The target is the phosphopantetheine-binding protein of Burkholderia pseudomallei.

Target sequence: WRGGARARTLRRIEGGAQPRGQAARTALQRELADLWERLLQVGQIGVTDDFFVLGGQSLKAIEMVAEVGRRYGVKIQLRQFYENPTIRYLETLLTERA

Starting minibinder: MVSKEKLKAFIEAAAKEEGEEESEKIKEALKENEDDVADLIEFALSVEKSGEPDPKDLKIYDRIRKSFGPHFKKFIEALKEE

Modelled complex:
Amino acid sequence: WRGGARARTLRRIEGGAQPRGQAARTALQRELADLWERLLQVGQIGVTDDFFVLGGQSLKAIEMVAEVGRRYGVKIQLRQFYENPTIRYLETLLTERA
Amino acid sequence: MVSKEKLKAFIEAAAKEEGEEESEKIKEALKENEDDVADLIEFALSVEKSGEPDPKDLKIYDRIRKSFGPHFKKFIEALKEE
């Protein structure tokens, strides 16, 4: 059997080569992306990806907001999330209070 | 205005279709967020009642309706009845 391609995880990260809505850049964005990946069972979530386009629905949105409130101590209103359902906007809601 | 008992029953029934683990997560989330969910539905009702809703509000409403699935309109109409 011929295989043995070793071109994988050890390759350099090619910055700016991942177009799926901007990659996570802050620890908070990464944590939120991890949460969404579990809730939606989808990988490689970008911070500008639309939650509902990724397969989210009301139940998942309710769970997500509740978990965010528990983790970060900031109450996110569902209507605010529905206005712009992205990690980037969610991050601004979590930090804008400051 | 929104019956929280009917709202909770609707959401928990939908969660059961997703599985037992999902049902447990939703019950836990609703303990702290039931009022927030009710507020979202009240917002949707206010947009439906508006004779000239703001286009921004219509976009949010459409997102809400789609995220709750094809039964949303029947559910929200039942919640409006007295």
């Amino acid at each position: 059997w011929r295989g043995g391609a070793r071109a994988r995880t050890l390759r350099r990260i090619e910055g700016g080569a991942q177009p799926r809505g901007q990659a996570a850049r802050t620890a908070l964005q990464r944590e939120l992306a991890d949460l969404w990946e579990r809730l939606l069972q989808v990988g490689q979530i970008g911070v500008t990806d639309d939650f509902f386009v990724l397969g989210g629905q009301s139940l998942k949105a309710i769970e997500m907001v509740a978990e965010v409130g528990r983790r970060y101590g900031v109450k996110i209103q569902l209507r605010q999330f529905y206005e712009n359902p992205t990690i980037r906007y969610l991050e601004t809601l979590l930090t804008e209070r400051a | 205005m929104v019956s929280k008992e009917k709202l909770k029953a609707f959401i928990e029934a939908a969660a059961k279709e997703e599985g037992e683990e999902e049902s447990e997560k939703i019950k836990e989330a609703l303990k702290e967020n039931e009022d927030d969910v009710a507020d979202l539905i009240e917002f949707a009702l206010s947009v439906e009642k508006s004779g000239e809703p703001d286009p921004k509000d219509l976009k949010i409403y459409d997102r809400i309706r789609k995220s709750f699935g094809p039964h949303f309109k029947k559910f929200i109409e039942a919640l409006k009845e007295e």

All structures and binding effects described here are computed, not measured.

## Variant 1: S67H and F68L

Binder S67 nestles among target F52, Q57, S58 and Y82, hydrogen bonding to the last two, while binder F68 touches S58. Which way does predicted affinity move with S67H and F68L?

Downward, so the starting design remains the current lead. H67 keeps the backbone bonds to target S58 but loses Q57 and Y82, and L68 makes a backbone bond to S58. Histidine may be too bulky here, though either mutation could be responsible.

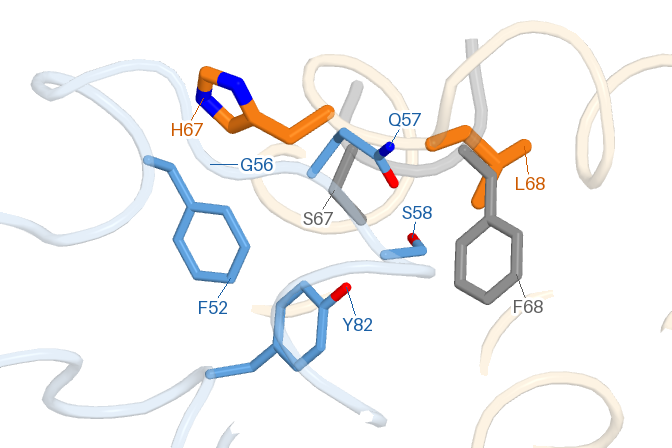
S67H and F68L near target F52, Q57, S58 and Y82, with old side chains gray, new ones orange and target residues blue. In every panel, a dashed line is a polar contact in that particular model; the text goes by what most predictions agree on, which may be fewer bonds.

## Variant 2: D36Y and L40W

Binder D36 touches target Q77 and L78 and hydrogen bonds to the L78 backbone. Binder L40 lies against target L78, R79 and Y82. Do D36Y and L40W strengthen or weaken the modelled complex?

They weaken it greatly. No reliable binding arrangement emerges, perhaps because the large rings cannot fit.

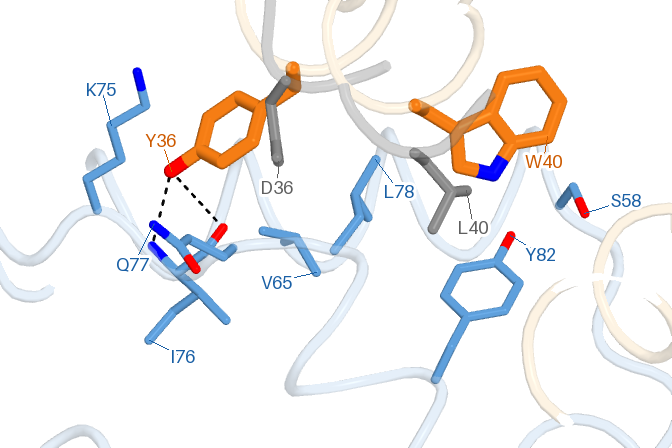
D36Y and L40W near target Q77, L78 and Y82.

## Variant 3: E28Y

E28, on the binder's second helix, only grazes target R70. Would the E28Y variant outcompete the current lead?

Plausibly not; they are predicted to be evenly matched. The tyrosine rests against target R70, but this peripheral contact seems to add little.

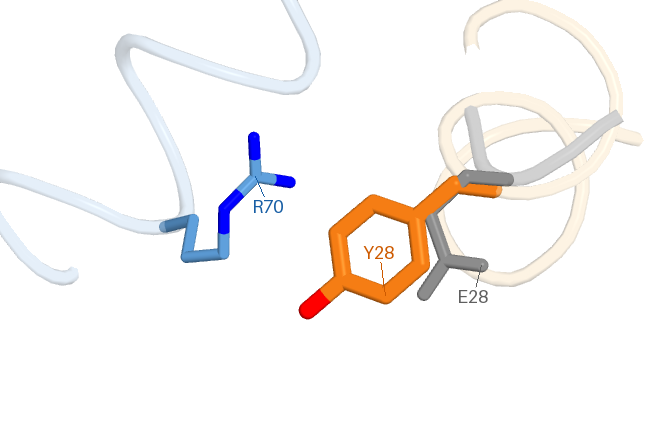
E28Y beside target R70.

## Variant 4: L40Y and I60Y

Binder L40 meets target L78, R79 and Y82, and I60, on the binder's third helix, meets target E83. Would L40Y with I60Y mature affinity?

No, predicted affinity erodes sharply, and the binder cannot be placed with confidence. Crowding is a possible cause, at either position.

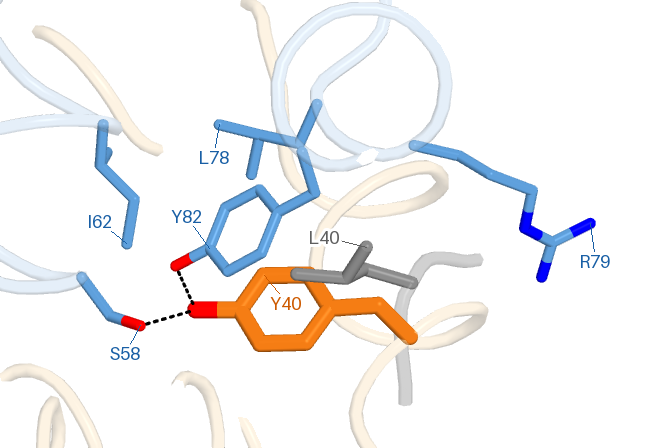
L40Y near target L78, R79 and Y82.

## Variant 5: I60V and I64K

Binder I60 and I64 lean on target E83 and Y82, respectively. Would a variant with I60V and I64K be preferred over the current lead?

No, the lead is predicted to bind far better. The variant's placement is uncertain. Putting charged lysine into a hydrophobic contact may be costly, but I64K is not tested alone.

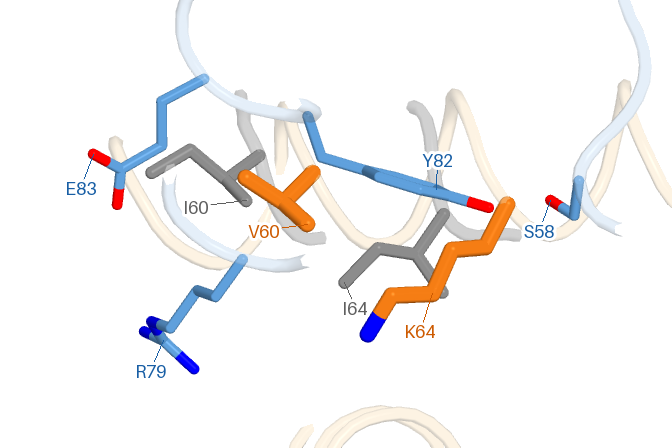
I60V and I64K near target Y82 and E83.

## Variant 6: A15R and A29K

Binder A15 brushes target L59, and binder A29 touches target I62. Does the variant with A15R and A29K gain or lose affinity?

Neither; computed affinity is about unchanged. R15 reaches target L59 and K29 meets target E63, while binder E22 loses its salt bridge to target K60. Gains and losses may cancel.

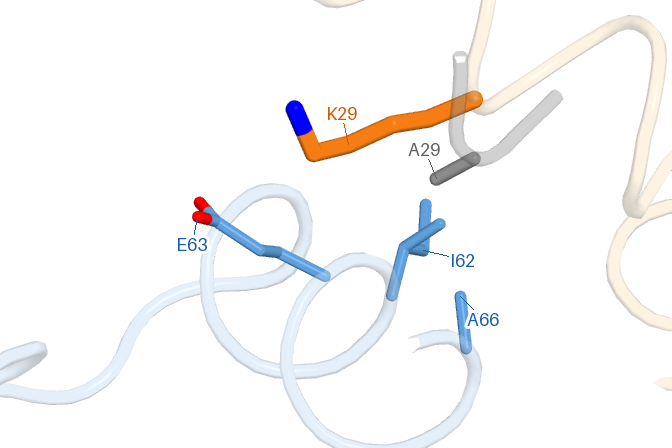
A29K near target I62, E63 and A66.

## Variant 7: F68N

The ring of binder F68 sits against target S58. In which direction does F68N move predicted affinity?

Downward. N68 hydrogen bonds to target S58, and binder D39 gains a salt bridge to target R79, yet these apparently cannot replace the ring's nonpolar bulk.

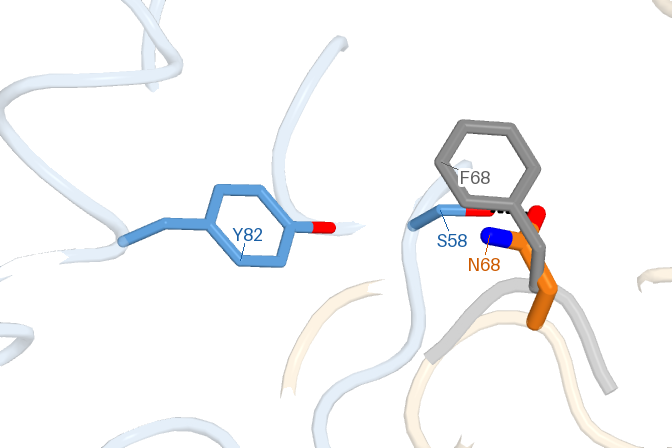
F68N near target S58 and Y82.

## Variant 8: L40I and I64S

Binder L40 and I64 both contact target Y82, and L40 also reaches target L78 and R79. Do L40I and I64S strengthen or weaken the complex?

They are predicted to weaken it severely, leaving no dependable model of the interface. Isoleucine branches closer to the backbone and serine is small and polar, so together they may undo the packing around target Y82.

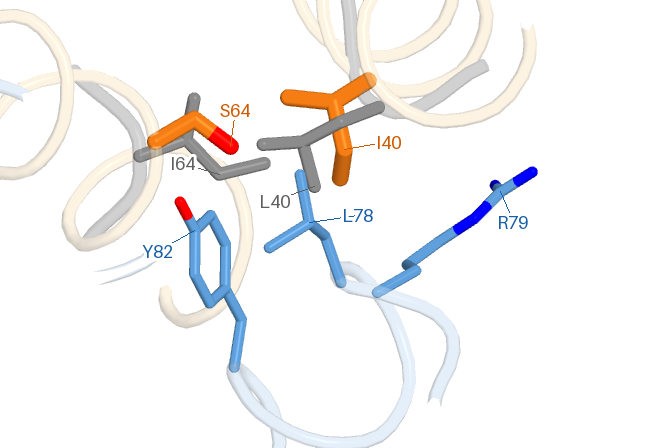
L40I and I64S near target L78, R79 and Y82.

## Variant 9: F43L

Binder F43 lies against target R79. Would the F43L variant outcompete the current lead?

No, it is expected to lose. L43 still touches target R79, so the contacts alone do not explain this. An aromatic ring may suit arginine's flat, charged group better.

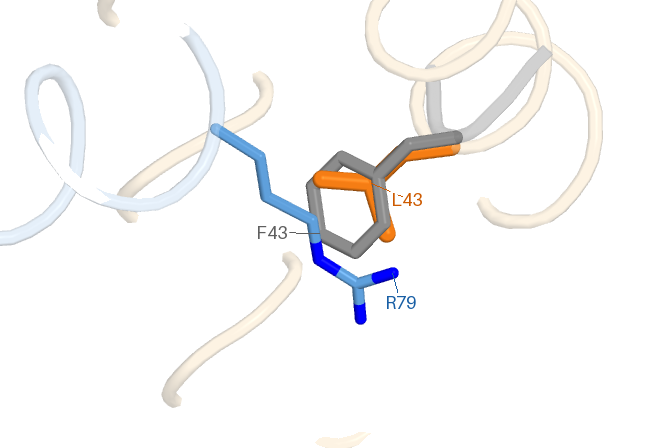
F43L beside target R79.

## Variant 10: E32W

Binder E32 makes a backbone hydrogen bond to target K75. Would E32W count as an affinity-maturing mutation?

No, predicted affinity stays flat. W32 keeps the bond and spreads over target A66, G69, R70 and K75, suggesting that covering this edge is worth little.

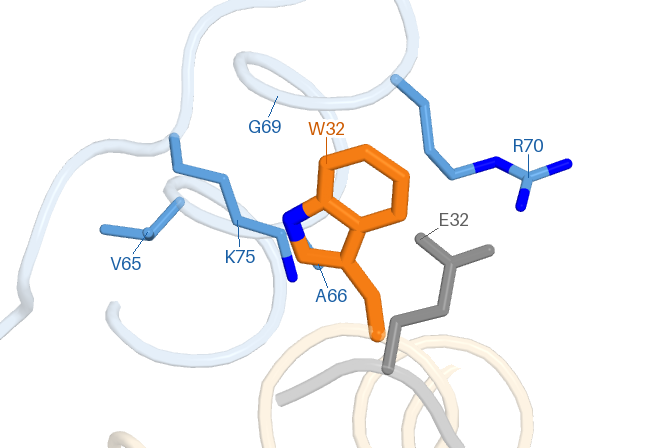
E32W near target A66, G69, R70 and K75.

## Variant 11: D36S

Binder D36 sits against target Q77 and L78, bonding to the L78 backbone. Would the D36S variant be preferred for engaging the target?

Yes, it is predicted to bind better and becomes the current lead. S36 keeps the hydrogen bond without the packing, and binder D39 forms a salt bridge with target R79. A small, neutral side chain probably supplies the bond without the cost of partly burying a charge.

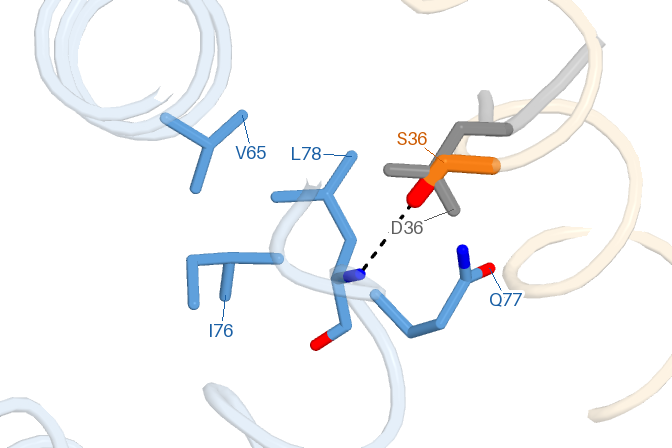
D36S near target I76, Q77 and L78.

## Variant 12: A29R and S36T

Binder A29 touches target I62, and binder S36 bonds to the backbone of target L78. Is affinity gained or lost with A29R and S36T?

The prediction is a large loss. The binder shifts: R29 forms a salt bridge with target E63, while T36 meets target I62 and gives up the L78 bond. Binder V37 also leaves target L78. Losing that anchor may explain the drop, though either mutation could drive the shift.

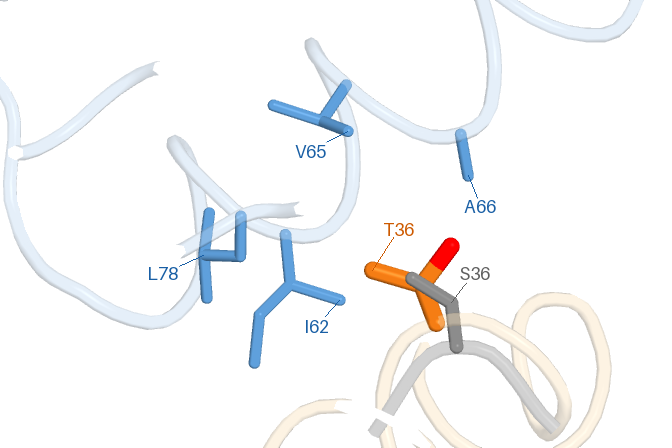
S36T near target I62, V65, A66 and L78, with the old binder overlaid on the new pose.

## Variant 13: E32S and S67A

In the current lead, binder E32 has a salt bridge to target R70 and a backbone bond to K75. Binder S67 hydrogen bonds to target S58 and Y82. Which way does computed affinity move with E32S and S67A?

Downward. S32 loses both interactions and merely skims target A66. A67 keeps its packing and backbone bonds but lacks the hydroxyl that bonds to target Y82. Either loss could matter.

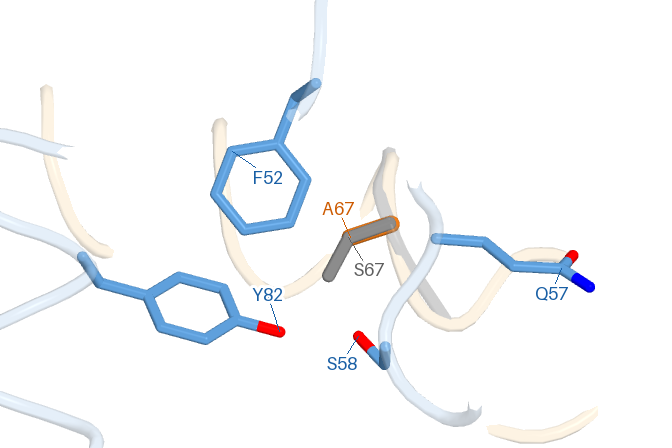
S67A near target F52, Q57, S58 and Y82.

## Variant 14: E18L and E32K

Binder E18 lightly touches target Q57 and L59, while binder E32 engages target R70 and K75. Do E18L and E32K strengthen or weaken the modelled complex?

They do neither. L18 settles against target L59, and K32 keeps only a faint contact with target K75. Position 32 looks tolerant, which points toward S67A in the previous variant, although L18 could be offsetting a loss.

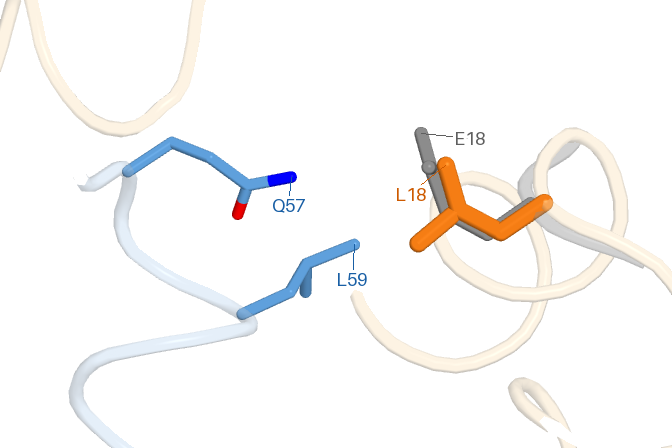
E18L near target Q57 and L59.

## Variant 15: A14L and N33E

A14, on the binder's first helix, touches target L59, and binder N33 scarcely reaches target V65 and A66. Would a variant with A14L and N33E outcompete the current lead?

Yes, it is predicted to, and both mutations carry forward. L14 rests on target L59, while E33 lies along target I62, V65 and A66 and forms a salt bridge with K75. Fuller hydrophobic contact and charge pairing may both help; their shares cannot be separated.

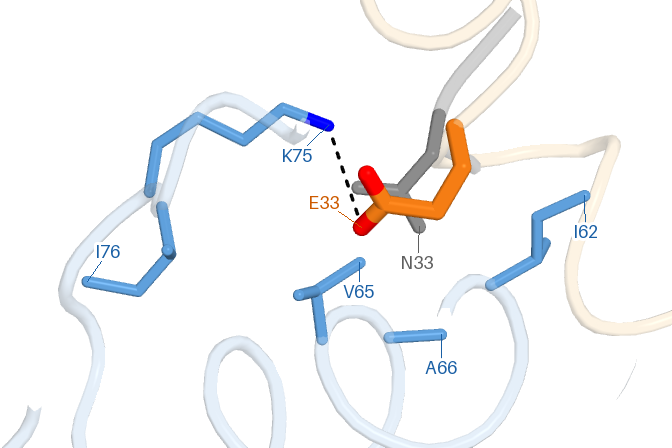
N33E near target I62, V65, A66 and K75.

## Variant 16: I60T

Binder I60 contacts target E83. Would I60T mature affinity?

No, computed affinity holds level, and the lead keeps I60. T60 touches target Y82 and E83, so a smaller, more polar side chain seems acceptable here.

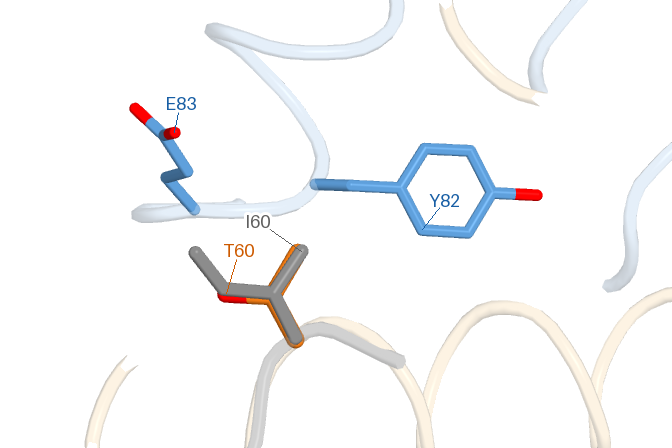
I60T near target Y82 and E83.

## Variant 17: E82Q

E82, at the binder's C-terminus, has no lasting contact with the target. Would the E82Q variant be preferred over the current lead?

No; neither is predicted to bind better. Q82 makes no steady contact either, which probably explains the tie.

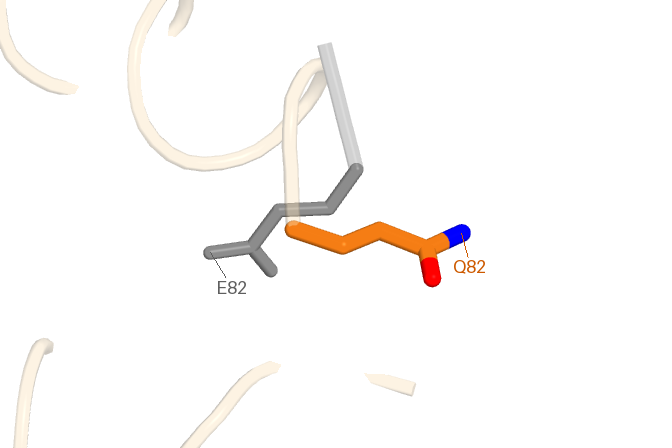
E82Q, with no target residue close enough to draw.

## What the target wants

The best design carries A14L, N33E and D36S. Its interface is confidently modelled, and it is predicted to bind far better than the start.

Final sequence: MVSKEKLKAFIEALAKEEGEEESEKIKEALKEEEDSVADLIEFALSVEKSGEPDPKDLKIYDRIRKSFGPHFKKFIEALKEE

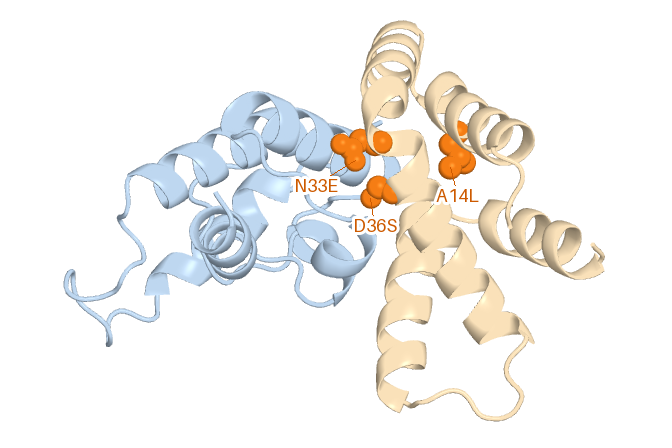
The final complex, with the target pale blue, the binder pale orange and the mutated side chains as orange spheres.

The predictions favor hydrophobic cover for two target patches. Binder I11, L14, I26 and V37 cover target L59 and I62, while binder V37, L40 and I64 cover target L78 and Y82. Every variant altering L40 or I64 fares far worse, though each carries two mutations. Phenylalanine is preferred over leucine at binder position 43 and over asparagine at 68.

Around these patches, the models favor small hydrogen-bonding residues: binder S36 for the target L78 backbone, and binder S67 for target S58 and Y82. Binder E22, E33, D39 and R63 pair with the opposite charges of target K60, K75, R79 and D50, respectively.

Binder positions 28, 32, 60 and 82 accept some substitutions without predicted gain. The predictions argue against larger side chains at 36, 40 and 67, and against polar ones at 64 and 68, although most of that evidence comes from paired mutations.